# A nanobody against a TfoX N-terminal domain-containing protein

The target is a TfoX N-terminal domain-containing protein from Hyphomicrobiales.

Target sequence: MDARQLEAFFAPVLPVRTHRMFGGIGIYDGDAMFALSIGDRVYLKTDDITRPLHAEAGGEPFRIRMRGVLRETSYWSFPDGALTDAGAFAGWIALAREASGRAAARKLRPRASPSPAHPR

Starting nanobody, numbered sequentially along the chain: QVQLVESGGGLVQAGGSLTLSCVASGRTSNVRAMGWFRQAPGKEREFVAAISWSDGSTNYADSVKGRFTISRDDAKNTVYLQMNSLKPEETAVYYCAATPFTKGPSREKYYIYWGQGTQVTVSS

Structure prediction before any mutation:
């Protein structure tokens, strides 16, 4: 899918920005990437909270080959039936945006306070 | 982007009644069901009741069947929980929650929108 097709694909739920990446297209809500397009498929950002929901509903992880080994990514397919149910479609996108937001918030967190050698 | 605001909590005597309200705002067209969960001190949060937005079907925890009634007002995007014959062990924080999914209306992990909770205290 190209950038225009992806913008149209997400338009029922939100306006998105796209950015070309290695092997695909990243899909962004503002500065936070929440989806990844590879070929004709769209994968949604997951984390430890949302991944079990994807797995239970029949979603599958996008896998990359690294040094001859397939590794699961945090990006998972839309579960079965999600593309034909507007509520489910919006719901899985909302979960992906939440997972992306949690990941972004973790990167902005200050480091834990240092040892007593650095008083505040 | 769905905001939920609970109201109607308070102190009530055992055997008494109380009505909780929850107003939904924002992208409410994404909501498929709304429900109530509760958390008593030192316990895990548990399902109480839910109502489907599409067909109005209801689900209740076994412990509240026959005493609690969930209802909705579509014009106000509001869900009500009528609680009758209240017991002291039902003292808890009651949370309104909403889900974009049609599956598992009693399963907490499908609820992605949550209110801040309202305290219900049932005195003996």
């Amino acid at each position: 899918m190209d950038a225009r097709q992806l913008e149209a694909f997400f338009a029922p739920v939100l306006p998105v920005r796209t950015h070309r990446m290695f092997g695909g297209i990243g899909i962004y809500d503002g500065d936070a990437m929440f989806a990844l397009s590879i070929g004709d498929r769209v994968y949604l950002k997951t984390d430890d909270i949302t991944r079990p929901l994807h797995a239970e509903a029949g979603g599958e992880p996008f896998r990359i080959r690294m040094r001859g080994v397939l590794r699961e990514t945090s990006y998972w397919s839309f579960p079965d039936g999600a593309l034909t149910d507007a509520g489910a479609f919006a719901g899985w996108i909302a979960l992906a945006r939440e997972a992306s937001g949690r990941a972004a918030a973790r990167k902005l967190r200050p480091r834990a306070s240092p040892s007593p050698a650095h008083p505040r | 982007q769905v905001q939920l605001v609970e109201s109607g909590g308070g102190l009530v005597q055992a055997g008494g009644s109380l009505t909780l309200s929850c107003v939904a705002s924002g992208r409410t067209s994404n909501v498929r069901a709304m429900g109530w969960f509760r958390q008593a001190p030192g316990k895990e949060r548990e399902f109480v009741a839910a109502i489907s937005w599409s067909d109005g079907s209801t689900n209740y925890a076994d412990s509240v069947k026959g005493r609690f009634t969930i209802s909705r007002d579509d014009a106000k995007n509001t869900v009500y929980l009528q609680m009758n014959s209240l017991k002291p062990e039902e003292t808890a924080v009651y949370y309104c929650a909403a889900t974009p999914f049609t599956k598992g209306p009693s399963r907490e992990k499908y609820y992605i929108y949550w209110g801040q909770g309202t305290q219900v205290t049932v005195s003996s």

All structures and binding changes here are computed predictions, not measurements.

## Candidate 1

How do the binder replacements N30S in CDR1 and P100F and R107S in CDR3 affect predicted binding compared with the starting design?

Result: The candidate probably underperforms it. Neither design settles into a reliable position on the target, so contacts cannot explain the difference. The starting design remains the parent sequence, the best so far.

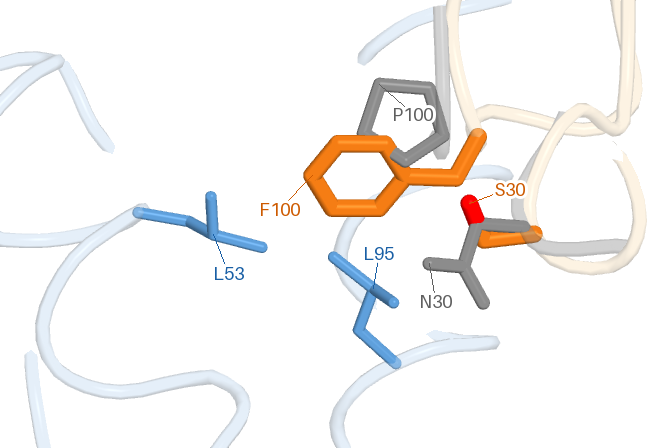
P100F and N30S near target L53 and L95, with the old binder laid onto the new pose, old side chains gray, new ones orange and target residues blue. Throughout, dashed lines are the polar contacts of just the one model drawn; the description keeps to bonds found in a majority of the models.

## Candidate 2

Do N30Q and R32K in CDR1, with K109E in CDR3, improve predicted recognition of the target?

Result: Yes, greatly, and a defined binding arrangement emerges. Binder Q30 rests against target A86 and G87, whose small size may let the longer amide side chain lie close to their helix. Binder K32 forms a salt bridge with target D85, and binder E109 lies against target I49 and L53, presumably through its nonpolar stem. No single replacement can take the credit. All three enter the parent sequence.

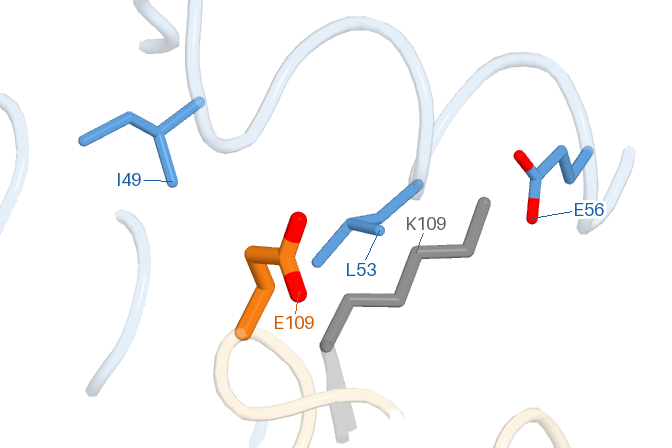
K109E beside target I49, L53 and E56.

## Candidate 3

Is the variant with R27D in CDR1 and K103R and Y111F in CDR3 predicted to bind worse than the parent sequence?

Result: Yes, far worse, with no dependable placement. In the parent, binder R27 grazes target P12, binder K103 hydrogen-bonds to the backbone of target E56, and binder Y111 makes no lasting contact. The charge reversal at 27 is the most drastic change, but these contacts do not identify a culprit. The parent stays.

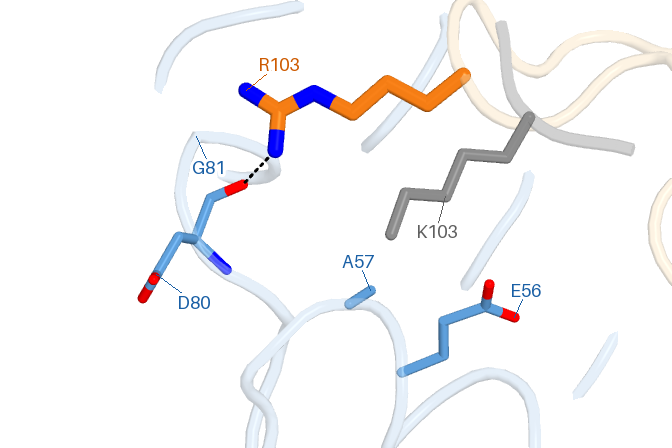
K103R near target E56, A57, D80 and G81.

## Candidate 4

How do E109Y and I112V, both in CDR3, affect predicted binding compared with the parent sequence?

Result: The candidate probably falls far short, and its position becomes uncertain. Binder E109 had rested on target I49 and L53, and binder I112 on target G91, A94 and L95. A tyrosine ring may be too bulky for the first site, while valine shortens the reach into the second. Neither replacement is kept.

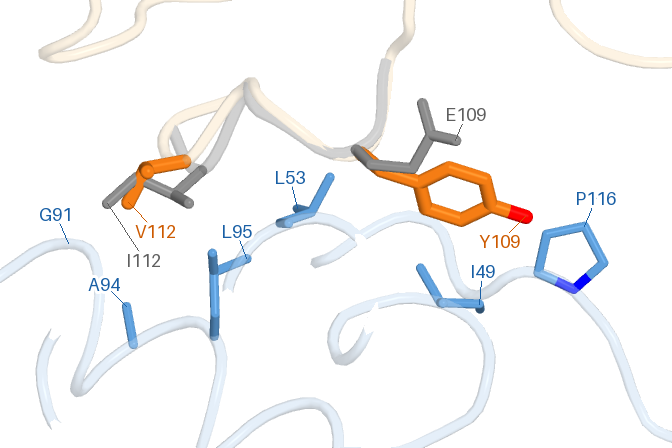
I112V and E109Y laid onto the parent's pose, near target I49, L53, G91, A94, L95 and P116.

## Candidate 5

Do K103R and I112V together improve predicted recognition?

Result: Yes, recognition is expected to improve. Binder 103 trades its hydrogen bond to the backbone of target E56 for packing against target A57. Binder V112 keeps target L95 but gives up G91 and A94. These contacts do not readily explain the gain, and we cannot divide it between the replacements.

Both appeared in earlier setbacks, which now seem more likely due to the changes that accompanied them. Both join the parent sequence.

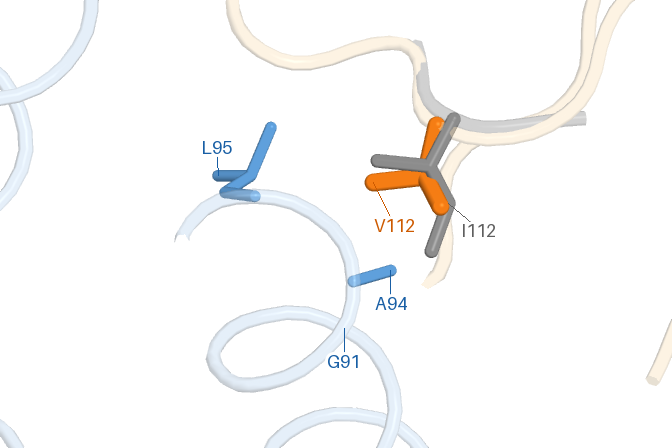
I112V beside target G91, A94 and L95.

## Candidate 6

Is the variant with Q30G in CDR1 and Y110D in CDR3 predicted to bind worse than the parent sequence?

Result: Yes, much worse, and it has no clear docking position. Glycine removes the binder side chain that met target A86 and G87. Binder Y110 had both leaned on target L53 and hydrogen-bonded to target E56. Aspartate lacks the ring and may repel that glutamate. The parent is unchanged.

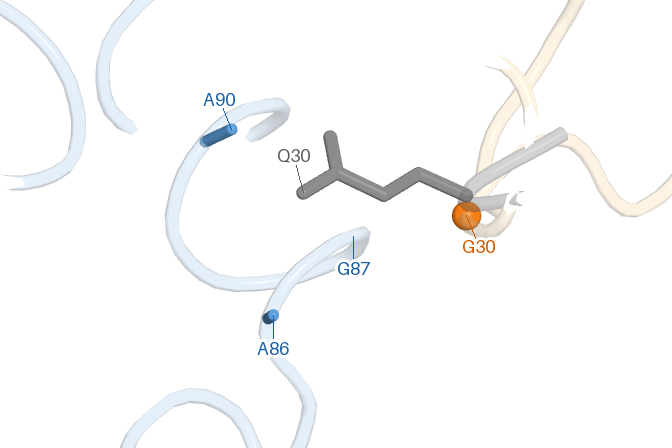
Q30G laid onto the parent's pose, near target A86, G87 and A90.

## Candidate 7

How do Q30N and E109K affect predicted binding compared with the parent sequence?

Result: The candidate probably does far worse, and the defined arrangement disappears. Both replacements restore starting residues. Asparagine may be too short to reach target A86 and G87, while lysine reverses the charge beside target I49 and L53. Binder K32 is still present, so it appears insufficient without at least one of Q30 and E109. We keep the parent.

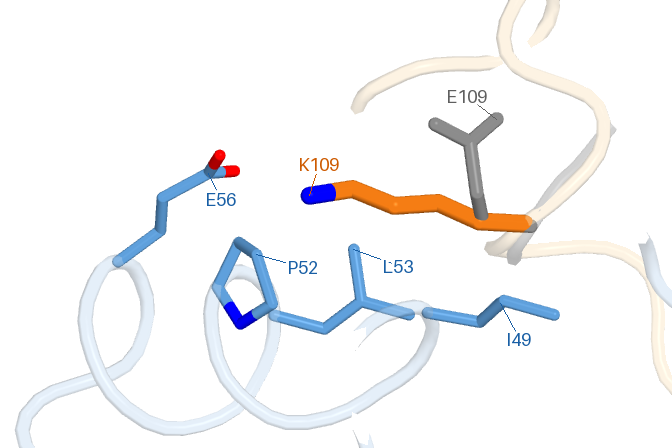
E109K laid onto the parent's pose, near target I49, P52, L53 and E56.

## Candidate 8

Do Q30N, E109K and Y110F improve predicted recognition?

Result: No, it worsens sharply, again without a reliable placement. Phenylalanine retains a ring for target L53 but lacks the hydroxyl available to bond with target E56. The other two replacements already cause a large predicted loss, so we learn little about that hydroxyl. The parent stands.

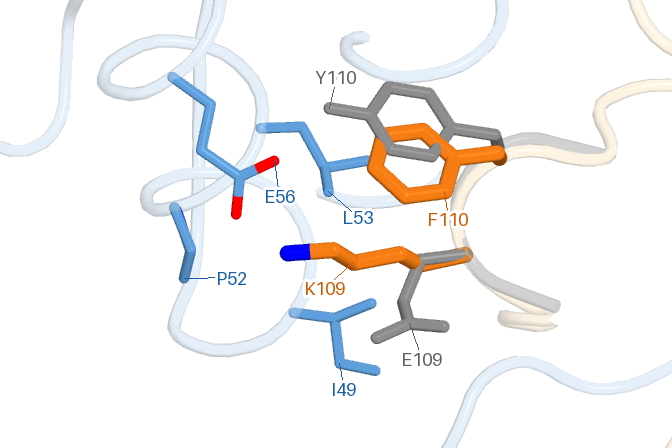
E109K and Y110F laid onto the parent's pose, near target I49, P52, L53 and E56.

## Candidate 9

Is the variant with F101M and R103K, both in CDR3, predicted to bind worse than the parent sequence?

Result: Yes, by a wide margin, and its placement is unresolved. Binder F101 sits against target A88, G91, W92 and L95, a largely nonpolar helix face where glycine leaves room for a ring. Flexible methionine may fill that space less well. Binder R103, which met target A57, also reverts, so the cause is not isolated. Neither change is adopted.

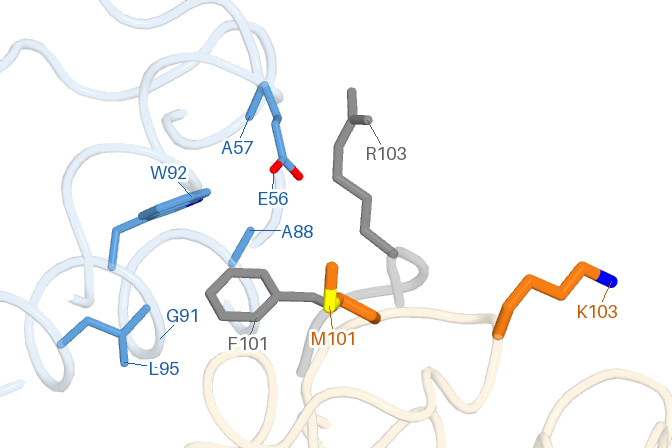
F101M and R103K laid onto the parent's pose, near target E56, A57, A88, G91, W92 and L95.

## Candidate 10

How do R27Y and F101Y affect predicted binding compared with the parent sequence?

Result: The candidate probably trails far behind, with no settled position. In this parent, binder R27 hydrogen-bonds to the backbone of target P12, a bond tyrosine may not reproduce. At binder 101 the ring survives, but its new hydroxyl may fit poorly against the nonpolar patch around target W92. The parent is retained.

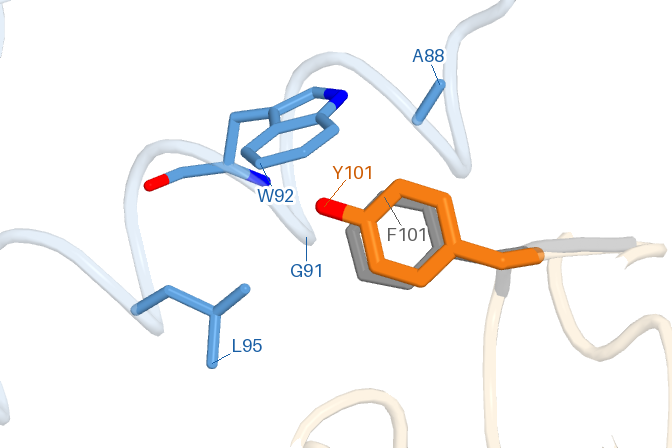
F101Y laid onto the parent's pose, near target A88, G91, W92 and L95.

## Candidate 11

Do F101E and R103K improve predicted recognition?

Result: No, it deteriorates greatly, and no trustworthy arrangement remains. Glutamate would put a charge where binder F101 covered target W92 and L95, and burying an unpaired charge is usually costly. The loss of binder R103 beside target A57 may contribute. The parent carries on.

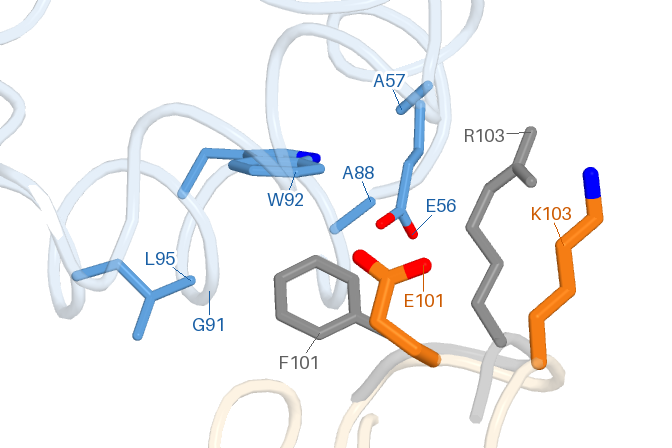
F101E and R103K laid onto the parent's pose, near target E56, A57, A88, G91, W92 and L95.

## Candidate 12

Is the variant with F101Y, R103G and Y110Q predicted to bind worse than the parent sequence?

Result: Yes, far worse, with its position in doubt. Three CDR3 contacts change at once: binder 101 gains a hydroxyl near target W92, binder 103 loses the side chain that met target A57, and binder 110 loses its ring on target L53. Glutamine could still donate a hydrogen bond to target E56, but the combination is not tolerated in the prediction. The parent stays.

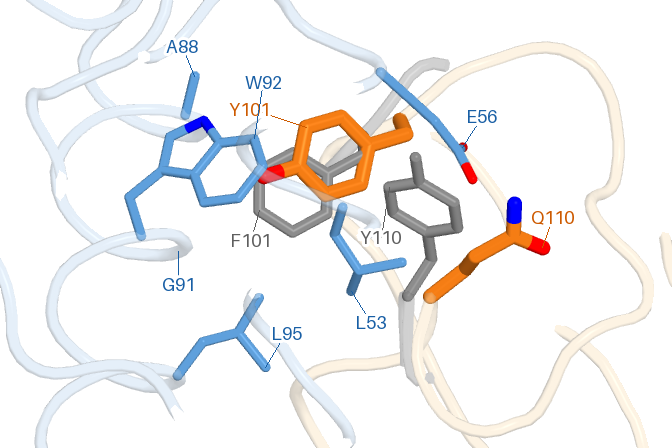
F101Y and Y110Q laid onto the parent's pose, near target L53, E56, A88, G91, W92 and L95.

## Candidate 13

How do R27W, F101I and Y110V affect predicted binding compared with the parent sequence?

Result: The candidate probably underperforms badly and cannot be placed reliably. Tryptophan replaces the arginine bonded to target P12. Isoleucine and valine are hydrophobic, but they lack the flat rings that met target W92 and L53, and valine cannot hydrogen-bond to target E56 through its side chain. Shape and polar contacts seem to matter alongside hydrophobicity. None is carried forward.

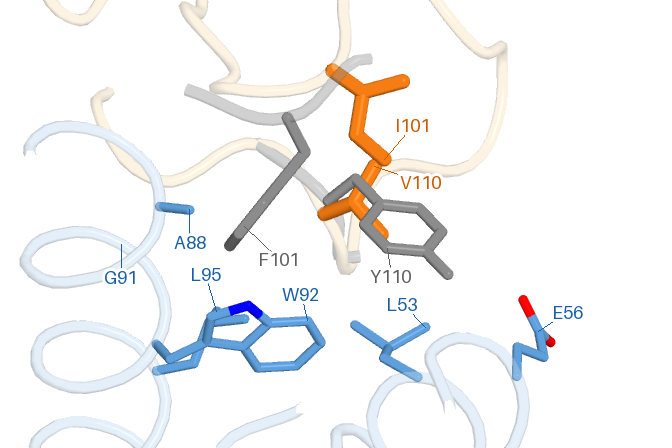
F101I and Y110V laid onto the parent's pose, near target L53, E56, A88, G91, W92 and L95.

## Candidate 14

Do F101L, R107K and Y113L, all in CDR3, improve predicted recognition?

Result: No, it falls steeply, and the placement is uncertain. Leucine offers less surface than binder F101 to the patch around target W92. Binder R107 formed a salt bridge with target E56, and lysine keeps the charge but changes the geometry. Binder Y113 only brushed target A90, making it a less obvious suspect. The parent remains.

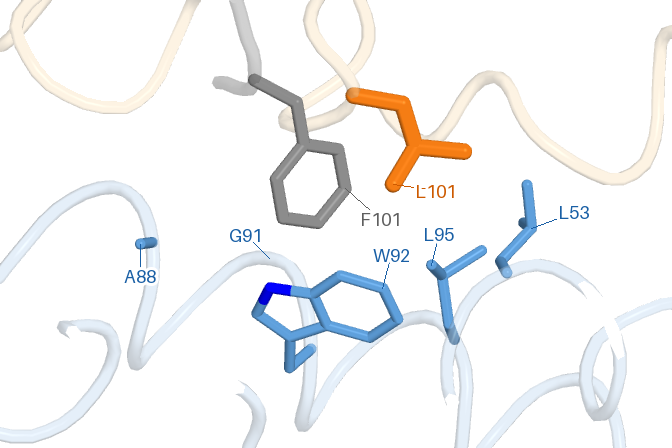
F101L near target L53, A88, G91, W92 and L95.

## Candidate 15

Is the variant with S106P and R107S, both in CDR3, predicted to bind worse than the parent sequence?

Result: Yes, much worse, with no convincing position on the target. Serine at binder 107 cannot form the salt bridge with target E56. Binder S106 has no persistent target contact, but proline there could reshape the loop. Neither replacement is kept.

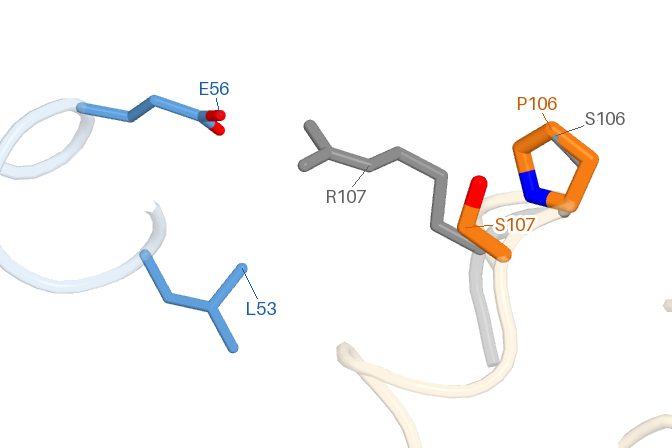
R107S and S106P laid onto the parent's pose, near target L53 and E56.

## What the predictions favor

Candidate 5 is the best overall, carrying N30Q, R32K, K103R, K109E and I112V. It is predicted to bind far better than the starting design, with moderate confidence in its interface.

Final sequence: QVQLVESGGGLVQAGGSLTLSCVASGRTSQVKAMGWFRQAPGKEREFVAAISWSDGSTNYADSVKGRFTISRDDAKNTVYLQMNSLKPEETAVYYCAATPFTRGPSREEYYVYWGQGTQVTVSS

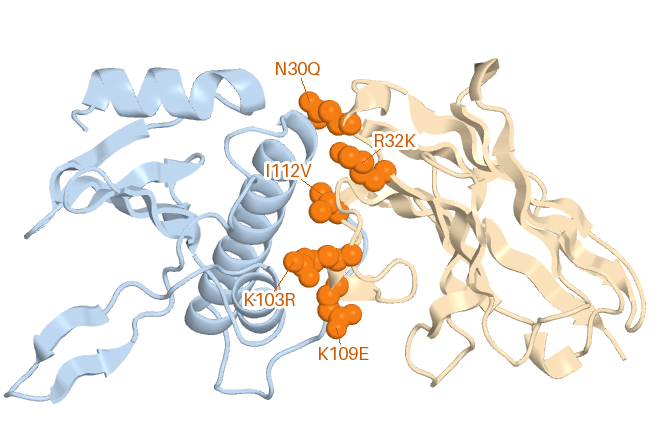
The final complex, with the target pale blue, the binder pale orange and side chains that differ from the start as orange spheres.

The predictions favor a binder whose CDR3 spans two helical patches. On one, binder F101 lays a nonpolar ring against target A88, G91, W92 and L95, flanked by binder P100 on target G87 and a compact binder V112 on target L95. On the other, binder Y110 supplies a ring for target L53 and a hydrogen bond for target E56, and binder R107 pairs with that same glutamate. The long side chains of binder R103 and E109 lie against target A57 and target I49 and L53, respectively.

In CDR1, the predictions favor Q30 against target A86 and G87, a positive K32 facing target D85, and R27 bonding to the backbone of target P12. The framework adds Q1 at the backbone of target V13 and R45 against target P119, both untested.

Every candidate changes several positions, so individual preferences remain inferences. With that caution, the predictions argue against replacing the binder's F101 or Y110, shortening Q30, placing lysine or tyrosine at 109, or giving up the arginines at 27 and 107.